User: Which surface of this DUF2835 domain-containing protein from Gammaproteobacteria does my antibody Fv cover?

Target: MIFHFSLSIDYQTFLHHYHGQARQILVWSEEGKRLSLPAARFRTFLLHNGVNGRFRLEINAQNSIVSLQRC

Starting Fv: VH: QVQLQESGPGLVEPSGTLSLTCAVSGGSVSSSYAWTWVRQTPGTGLEWIGEIEGGSGWIYNPSLKSRVTISVDKSKNQFSLKLSSVIAADTAAYYCARLNQDSESIDYWGQGTLVTVSS VL: DIQMTQSPSSLSASVGDRVSITCRASQNINNYLNWYQQKPGKAPKLLINAASNLQSGVPSRVSGSGSGTDFTLTISSLQSEDFATYYCQQYDGLLLTFGQGTKVEIK

In silico complex, binder last:
């Protein structure tokens, strides 16, 4: 399954999720799904202004992440 | 079984650019893993250089500042390291490796390649 | 930067000995710690993730424990293939950092 969503999370807010007890970020997909994703999966997208952009997520039948890309 | 193999020049002149390539077999650089470079010296031990995910996301060690570029070539199933403006302290064994983003651990390593910065 | 300090820097042991290696973080890292083994001339090999989760193919004599700032790698009955250098590595911070290593040598 493929989902698309946008993030606009400043640097300090991202660090709060990254170090949080659950270590998760909640997103709303353009397809109308609410997704809980590991914050660590966005670590490579972190810039000085935070995690920003539109993302393409692919998951398999077991709900494991196959790919996560900025698009 | 995923296998990683470093290649590139073993000798680089000071102020030049260190350039290495990692060939990935038994897996895809386009997968959900991150592709990582780590270096090792007897004096500084193991040092994480940075990583890239699928060519769209990356993070670098700020101790290397803006000298690092990691890239993916999906058509060749390879990823690469460039380190510019090298100095003697950049002499090290360089490993390419795979970071499993779910376990947040480096689960496969290349055999390493020694790069010497001649002075 | 989260600094990781291992002790001892080296130790000598015999086959059959129980060996313990400690790793201390400069701040609380919860259980976000990995252990690696490296033999001379070889790349590191992942042994343990998340402080205590043993990797597939790693013998059960190897175990990890601890949380917060203090972590221990234990080999309950040392075998000849266990003579190597061991590294801890934290991933609580955005920057991945390693301990300086502990060399386990044959006595």
């Amino acid at each position: 399954m493929i989902f698309h969503f946008s993030l606009s999370i400043d640097y300090q807010t991202f660090l709060h999720h990254y170090h949080g007890q659950a270590r998760q970020i909640l997103v709303w997909s353009e397809e109308g799904k609410r997704l809980s994703l590991p914050a660590a999966r966005f670590r490579t997208f972190l810039l000085h202004n935070g995690v920003n952009g539109r993302f393409r997520l692919e998951i398999n039948a077991q709900n494991s992440i196959v790919s996560l890309q900025r698009c | 079984q995923v296998q990683l193999q470093e290649s590139g020049p073993g000798l680089v002149e000071p102020s030049g650019t260190l350039s290495l390539t990692c060939a990935v077999s038994g897996g895809s650089v386009s997968s959900s893993y991150a592709w990582t470079w780590v270096r090792q010296t007897p004096g500084t031990g193991l040092e994480w250089i940075g990583e890239i995910e699928g060519g769209s996301g990356w993070i670098y060690n700020p101790s290397l500042k803006s000298r690092v570029t990691i890239s993916v070539d999906k058509s060749k199933n390879q990823f690469s390291l460039k380190l510019s403006s090298v100095i003697a302290a950049d002499t090290a064994a360089y490993y390419c490796a795979r970071l499993n983003q779910d376990s947040e651990s480096i689960d496969y390593w290349g055999q390493g390649t020694l790069v010497t910065v001649s002075s | 930067d989260i600094q990781m300090t291992q002790s001892p820097s080296s130790l000598s042991a015999s086959v059959g000995d129980r060996v313990s290696i400690t790793c201390r973080a400069s701040q609380n890292i919860n259980n976000y710690l990995n252990w690696y083994q490296q033999k001379p001339g070889k790349a590191p090999k992942l042994l343990i993730n998340a402080a205590s989760n043993l990797q597939s193919g790693v013998p059960s004599r190897v175990s990890g424990s601890g949380s917060g700032t203090d972590f221990t790698l234990t080999i309950s009955s040392l075998q000849s293939e266990d003579f190597a250098t061991y590294y801890c590595q934290q991933y609580d911070g955005l920057l991945l950092t390693f301990g300086q290593g502990t060399k386990v040598e044959i006595k």

Advisor: It covers a helical patch and the neighboring loops and strand, where the target's Arg23, Arg41 and Arg43 lie near hydrophobic Leu15, Tyr18 and Leu46. Numbering is sequential along each chain, and binder residues are marked VH or VL. All structures and binding effects here are computed predictions, not measurements.

User: What does VL L96V do?

Advisor: It is predicted to be harmless, with no gain, so the parent sequence stays. The shorter valine hardly reaches the target's Arg43, while VL Tyr91 picks up contact with that arginine, perhaps compensating.

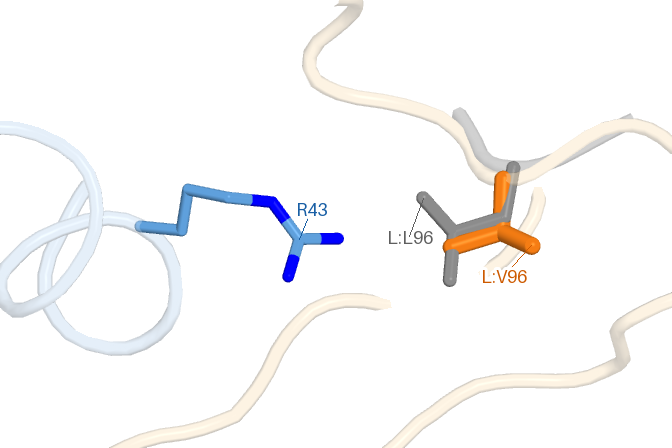
VL L96V beside Arg43, with the old side chain gray, the new one orange and target residues blue. Here and below, any dashes link polar atoms that lie close in one sampled model; the description keeps to bonds found in a majority of the models.

User: And VH S56I?

Advisor: It ranks lower and is dropped. Serine in this CDR-H2 position grazes the target's Phe45, Gln69 and Arg70. Isoleucine yields no reliable pose, so the cause is unclear.

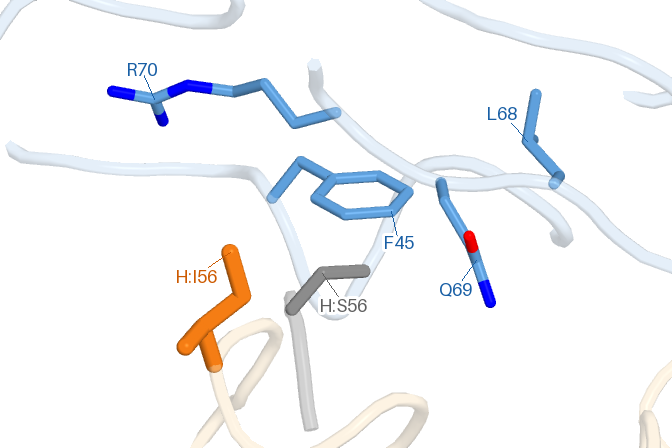
VH S56I with target Phe45, Leu68, Gln69 and Arg70.

User: What about VL Y91H + D92K?

Advisor: The pair ranks higher and becomes the parent sequence. In CDR-L3, VL His91 keeps the backbone hydrogen bond to the target's Arg23, while VL Lys92 lies against His19, replacing aspartate's backbone bond there. These contacts don't clearly explain the gain.

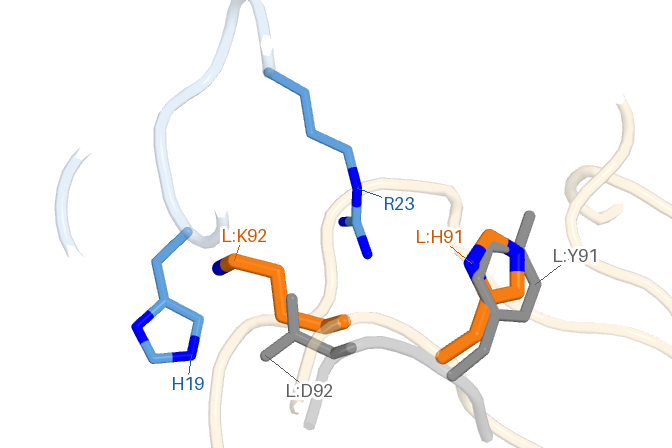
VL Y91H + D92K near target His19 and Arg23.

User: How does VH S32E + VL N30Y fare?

Advisor: This step is predicted to be helpful and carries forward. VH Ser32 hydrogen-bonds to the target's Arg41 and Val66; glutamate instead forms a salt bridge with Arg41 and bonds to the Leu68 backbone. VL Tyr30 rests against Gln21, which asparagine only skims. Charge pairing and added surface could both contribute.

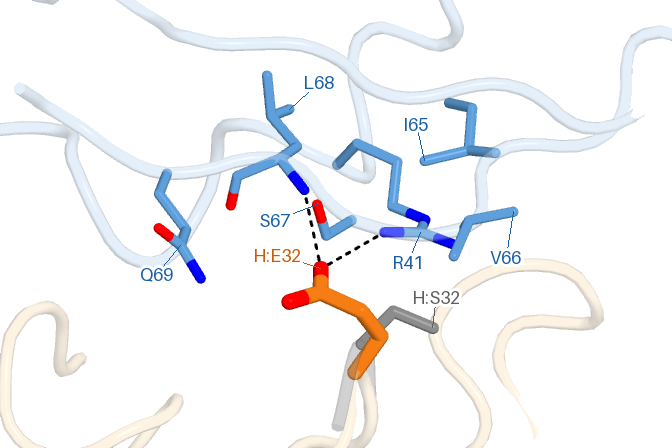
VH S32E with target Arg41 and the stretch from Ile65 to Gln69.

User: And VH S56P + Q101L?

Advisor: Together they rank lower and are set aside. VH Pro56 only brushes the target's Leu47 and Arg70, and VH Leu101 trades glutamine's Arg41 contact for Arg43 and Thr44. VH Trp58 loses its backbone bond to Thr44, but the contacts single out neither change.

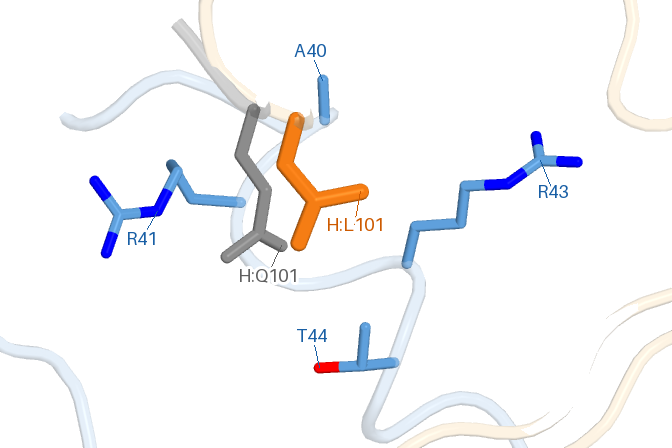
VH Q101L among target Ala40, Arg41, Arg43 and Thr44.

User: What happens with VH E53G + S56P?

Advisor: This combination ranks higher and is kept. VH Gly53 largely gives up glutamate's contact with the target's Thr44, but VH Pro56 now nestles against Phe45, Leu47 and Arg70, and VH Gly55 bonds to Thr44. Glycine may give the loop freedom to seat the rigid proline.

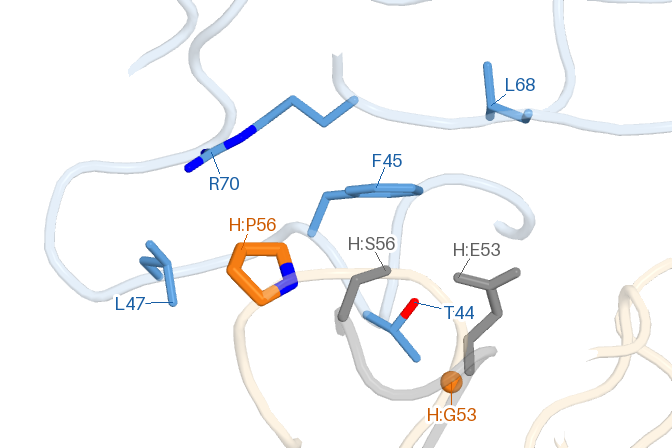
VH E53G + S56P near target Thr44, Phe45, Leu47 and Arg70.

User: What about VH P56A + VL L94S?

Advisor: It ranks far lower, with no dependable pose, and is discarded. In the parent sequence, VH Pro56 meets the target's Phe45, and VL Leu94 sits against Leu15, Tyr18 and Leu46. Shrinking both plausibly removes hydrophobic contact at two sites.

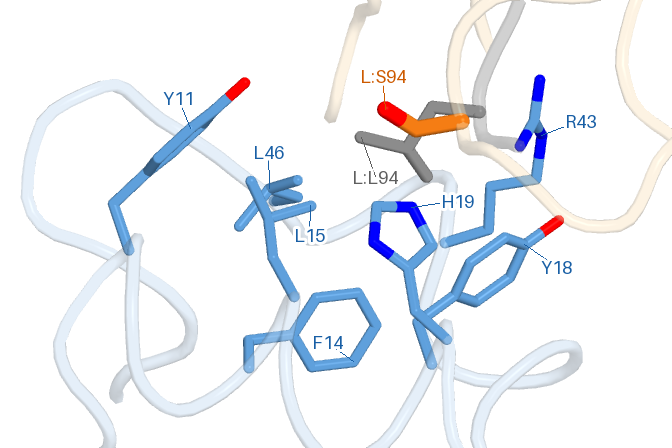
VL L94S with target Leu15, Tyr18, Arg43 and Leu46.

User: And VH I59L?

Advisor: The ranking is about level, so the parent sequence stands. Both isomers lean on the target's Arg43, suggesting that branching matters little here.

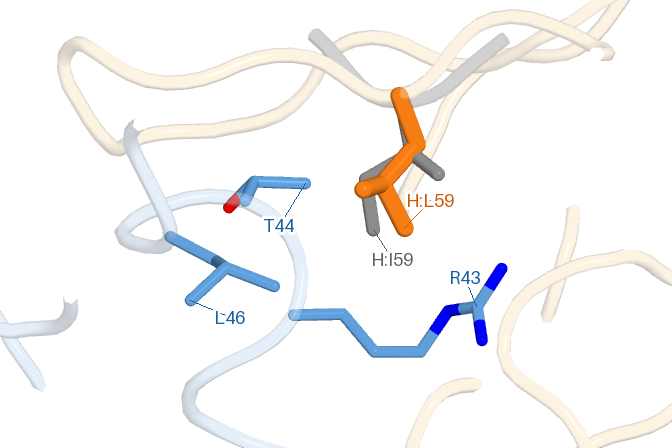
VH I59L beside target Arg43, Thr44 and Leu46.

User: How about VH G57L + VL L94H?

Advisor: The pair is predicted to be very harmful and is dropped. No trustworthy pose emerges. Leucine may crowd the loop where VH Gly57 skims the target's Thr44 and Leu47, or polar histidine may suit the hydrophobic patch around VL Leu94 poorly.

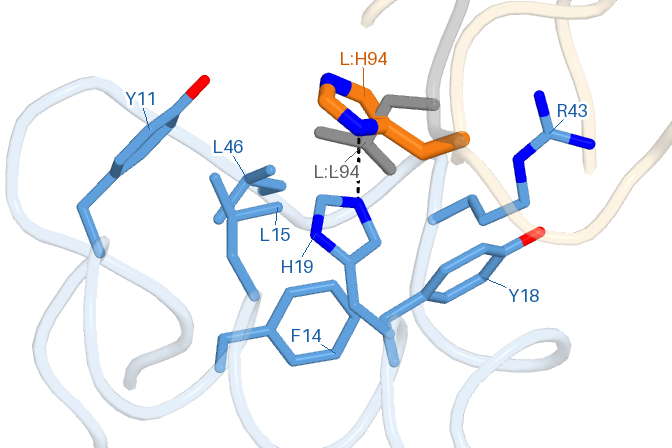
VL L94H with target Leu15, Tyr18, Arg43 and Leu46.

User: What does VH G53S + VL H91W do?

Advisor: It ranks far lower and is not kept. VH Ser53 gains a hydrogen bond to the target's Thr44, and VL Trp91 reaches Tyr18 and Arg43 while still bonding to Arg23. However, VH Gly55 loses its Thr44 bond and VH Pro56 leaves Phe45, so the additions may cost CDR-H2 its fit.

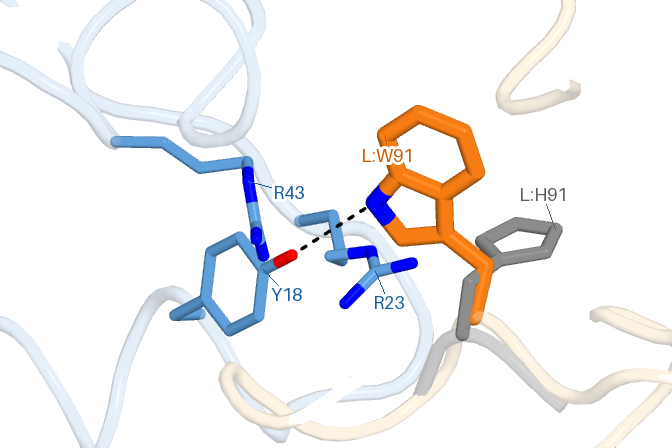
VL H91W among target Tyr18, Arg23 and Arg43.

User: And VL H91D + L94D?

Advisor: This step also ranks far lower and is abandoned, without a credible pose. Acids might seem suited to the target's Arg23 and Arg43, but the old residues bond to them through backbone. Putting a charge against Leu15 and Leu46 is probably costly.

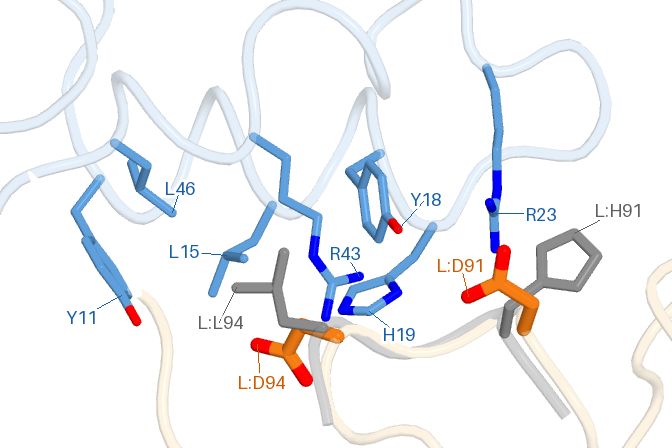
VL H91D + L94D near target Leu15, Tyr18, Arg23, Arg43 and Leu46.

User: What about VH G55F + VL L96F?

Advisor: The prediction is harmful, leaving the parent sequence unchanged. VL Phe96 meets the target's Arg43 more fully than leucine, but VH Phe55 loses glycine's Thr44 bond and finds no lasting contact. The loop may prefer glycine's flexibility.

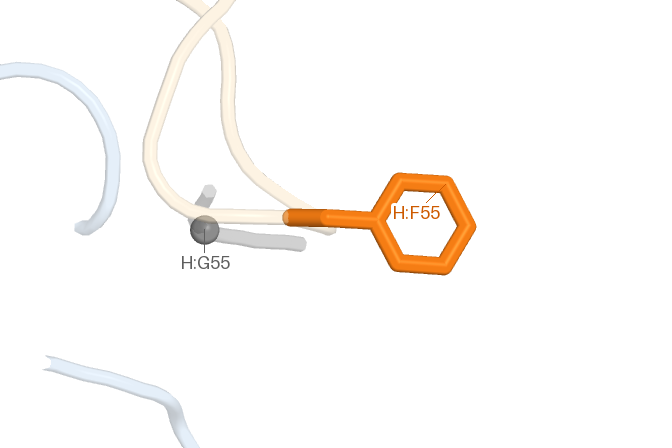
VH G55F, with the old binder laid onto the new pose and no target residue close enough to draw.

User: And VH Q101L alone?

Advisor: It ranks higher and joins the parent sequence. This CDR-H3 position switches from the target's Arg41 to Arg43, whose long side chain offers leucine a nonpolar surface. VH Glu32 gains contacts with Ser67 and Leu68, and VH Trp58 with Leu47, though the VH Gly55 bond goes. The earlier loss with this change probably reflects its context, proline alongside VH Glu53.

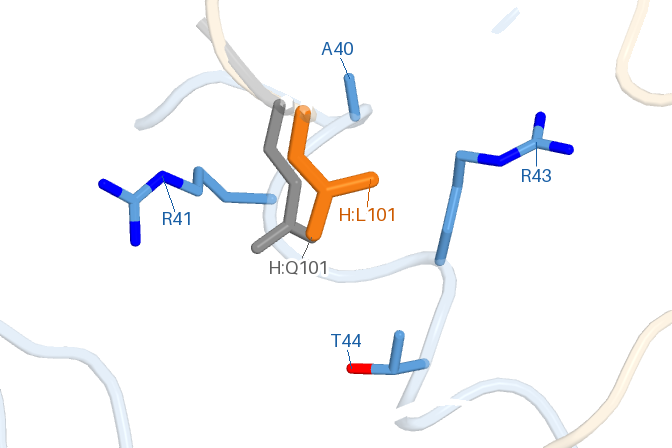
VH Q101L with target Ala40, Arg41, Arg43 and Thr44.

User: How does VH S31N + E32N do?

Advisor: It ranks lower and is dropped. VH Asn31 only grazes the target's Ser67. VH Asn32 hydrogen-bonds to Arg41 but lacks glutamate's salt bridge and its reach to Ser67 and Leu68, suggesting that charge and length matter.

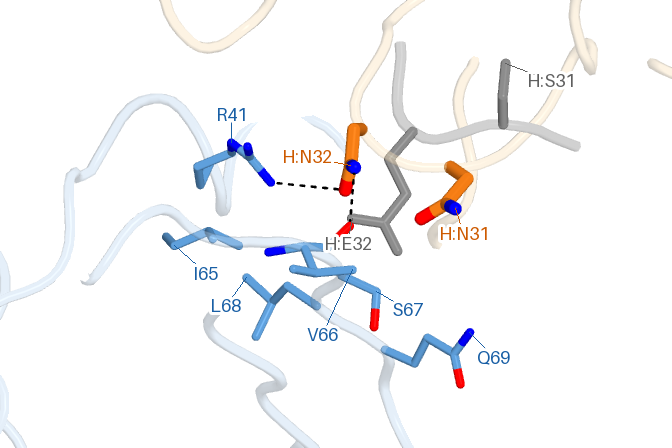
VH S31N + E32N near target Arg41, Val66, Ser67 and Leu68.

User: And VH V29L + S31N?

Advisor: This pair is predicted to be harmful and is left out. VH position 29 makes no stable target contact either way. VH Asn31 newly engages the target's Phe45 and Leu68 backbone, but VH Glu32 loses its salt bridge and hydrogen bonds, apparently a poor trade.

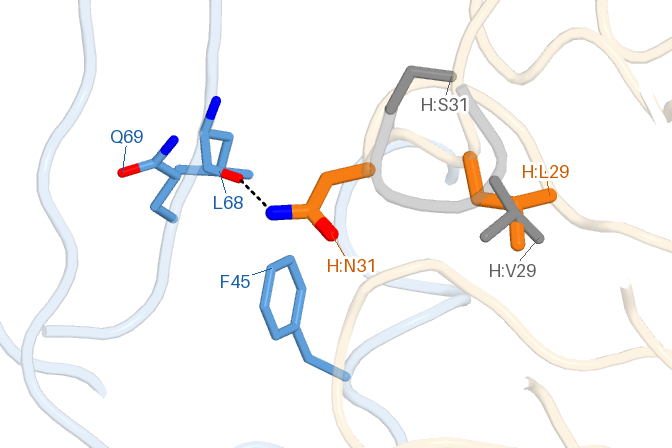
VH V29L + S31N near target Phe45, Leu68 and Gln69, with the old binder laid onto the new pose.

User: What about VH P56R + VL L94P?

Advisor: It ranks far lower and is discarded. VH Arg56 exchanges proline's contact with the target's Phe45 for a backbone bond to Thr44. VL Pro94 retains Leu15, Tyr18 and the Arg43 bond but misses Leu46. Either hydrophobic loss could matter.

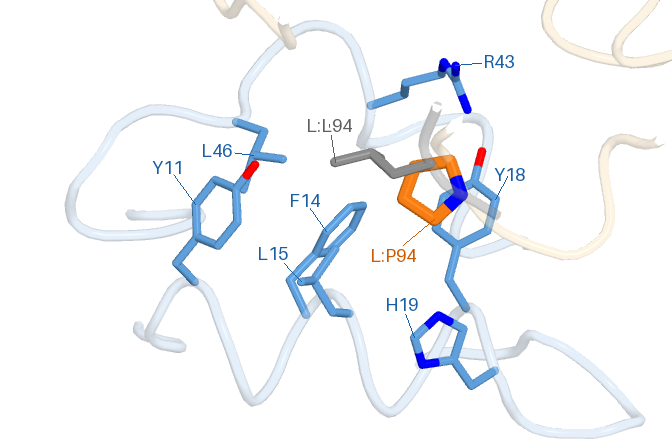
VL L94P with target Leu15, Tyr18, Arg43 and Leu46.

User: And VL Y32R?

Advisor: It is predicted to be harmless but no better, so tyrosine stays. Arginine keeps the bond to the target's Gln21 backbone and adds one to Gly20, yet places positive charge beside Arg23. The effects may cancel.

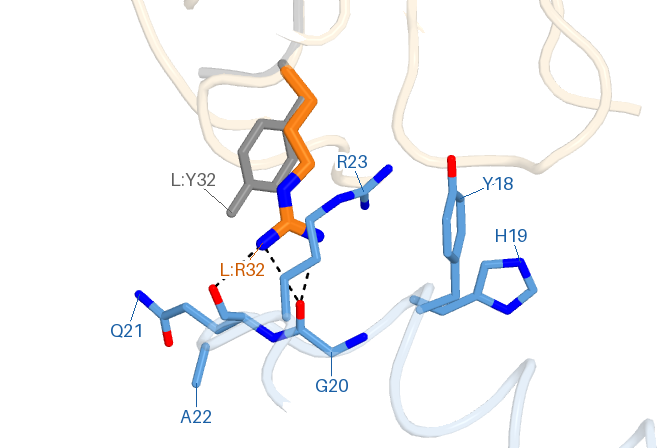
VL Y32R near target Gly20, Gln21 and Arg23.

User: What does VH E51W + L101E do?

Advisor: It ranks far lower and is not adopted. VH Trp51 lies against the target's Arg43 and Thr44 but forfeits the Arg43 salt bridge, which VH Glu101 takes over. VH Glu32 and Trp58 also lose contacts. Where the acid sits seems to matter, though tryptophan's bulk could also be responsible.

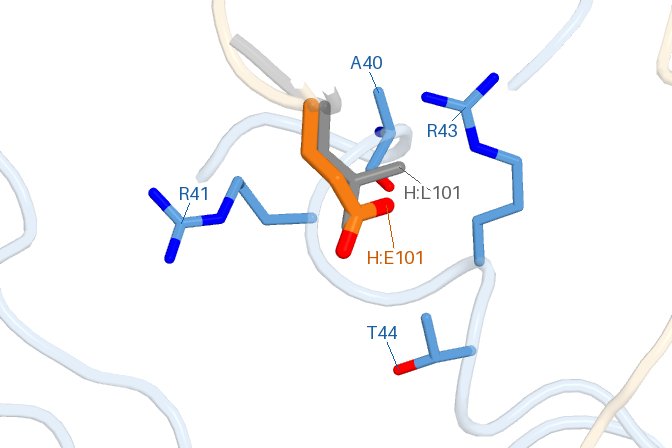
VH L101E among target Ala40, Arg41, Arg43 and Thr44.

User: Which design is best overall, and what does this target want?

Advisor: The best carries VH S32E + E53G + S56P + Q101L and VL N30Y + Y91H + D92K. It ranks far higher than the start, with a confidently predicted interface.

Final Fv: VH: QVQLQESGPGLVEPSGTLSLTCAVSGGSVSSEYAWTWVRQTPGTGLEWIGEIGGGPGWIYNPSLKSRVTISVDKSKNQFSLKLSSVIAADTAAYYCARLNLDSESIDYWGQGTLVTVSS VL: DIQMTQSPSSLSASVGDRVSITCRASQNIYNYLNWYQQKPGKAPKLLINAASNLQSGVPSRVSGSGSGTDFTLTISSLQSEDFATYYCQQHKGLLLTFGQGTKVEIK

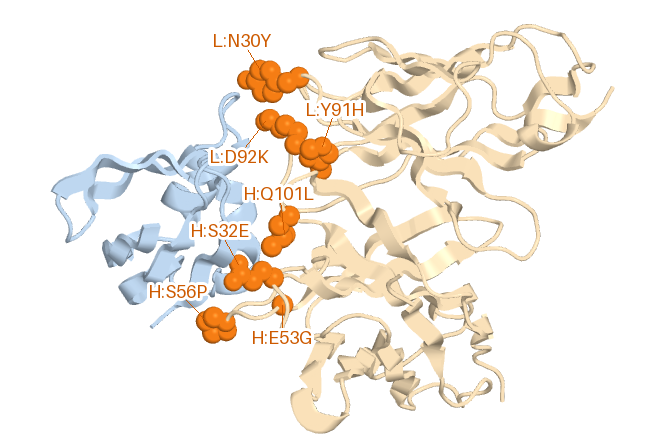
The whole final complex, with the target pale blue, the binder pale orange and side chains that differ from the start as orange spheres.

The predictions favor well-placed acids facing the target's arginines: VH Glu32 and Asp102 at Arg41, VH Glu51 at Arg43, and VH Glu104 at Arg23. They favor nonpolar side chains alongside: VH Leu101 against Arg43, VH Pro56 against Phe45 with glycine at VH 53, and VL Leu94 against Leu15, Tyr18 and Leu46. VL Tyr30, His91 and Lys92 cover Gln21, Arg23 and His19, though none is tested alone.

Similar aliphatic residues appear interchangeable at VH 59 and VL 96. The predictions argue against replacing VL Leu94, enlarging the glycines at VH 53, 55 and 57, or disturbing the VH Glu32 and Glu51 salt bridges, although all of that evidence comes from paired changes.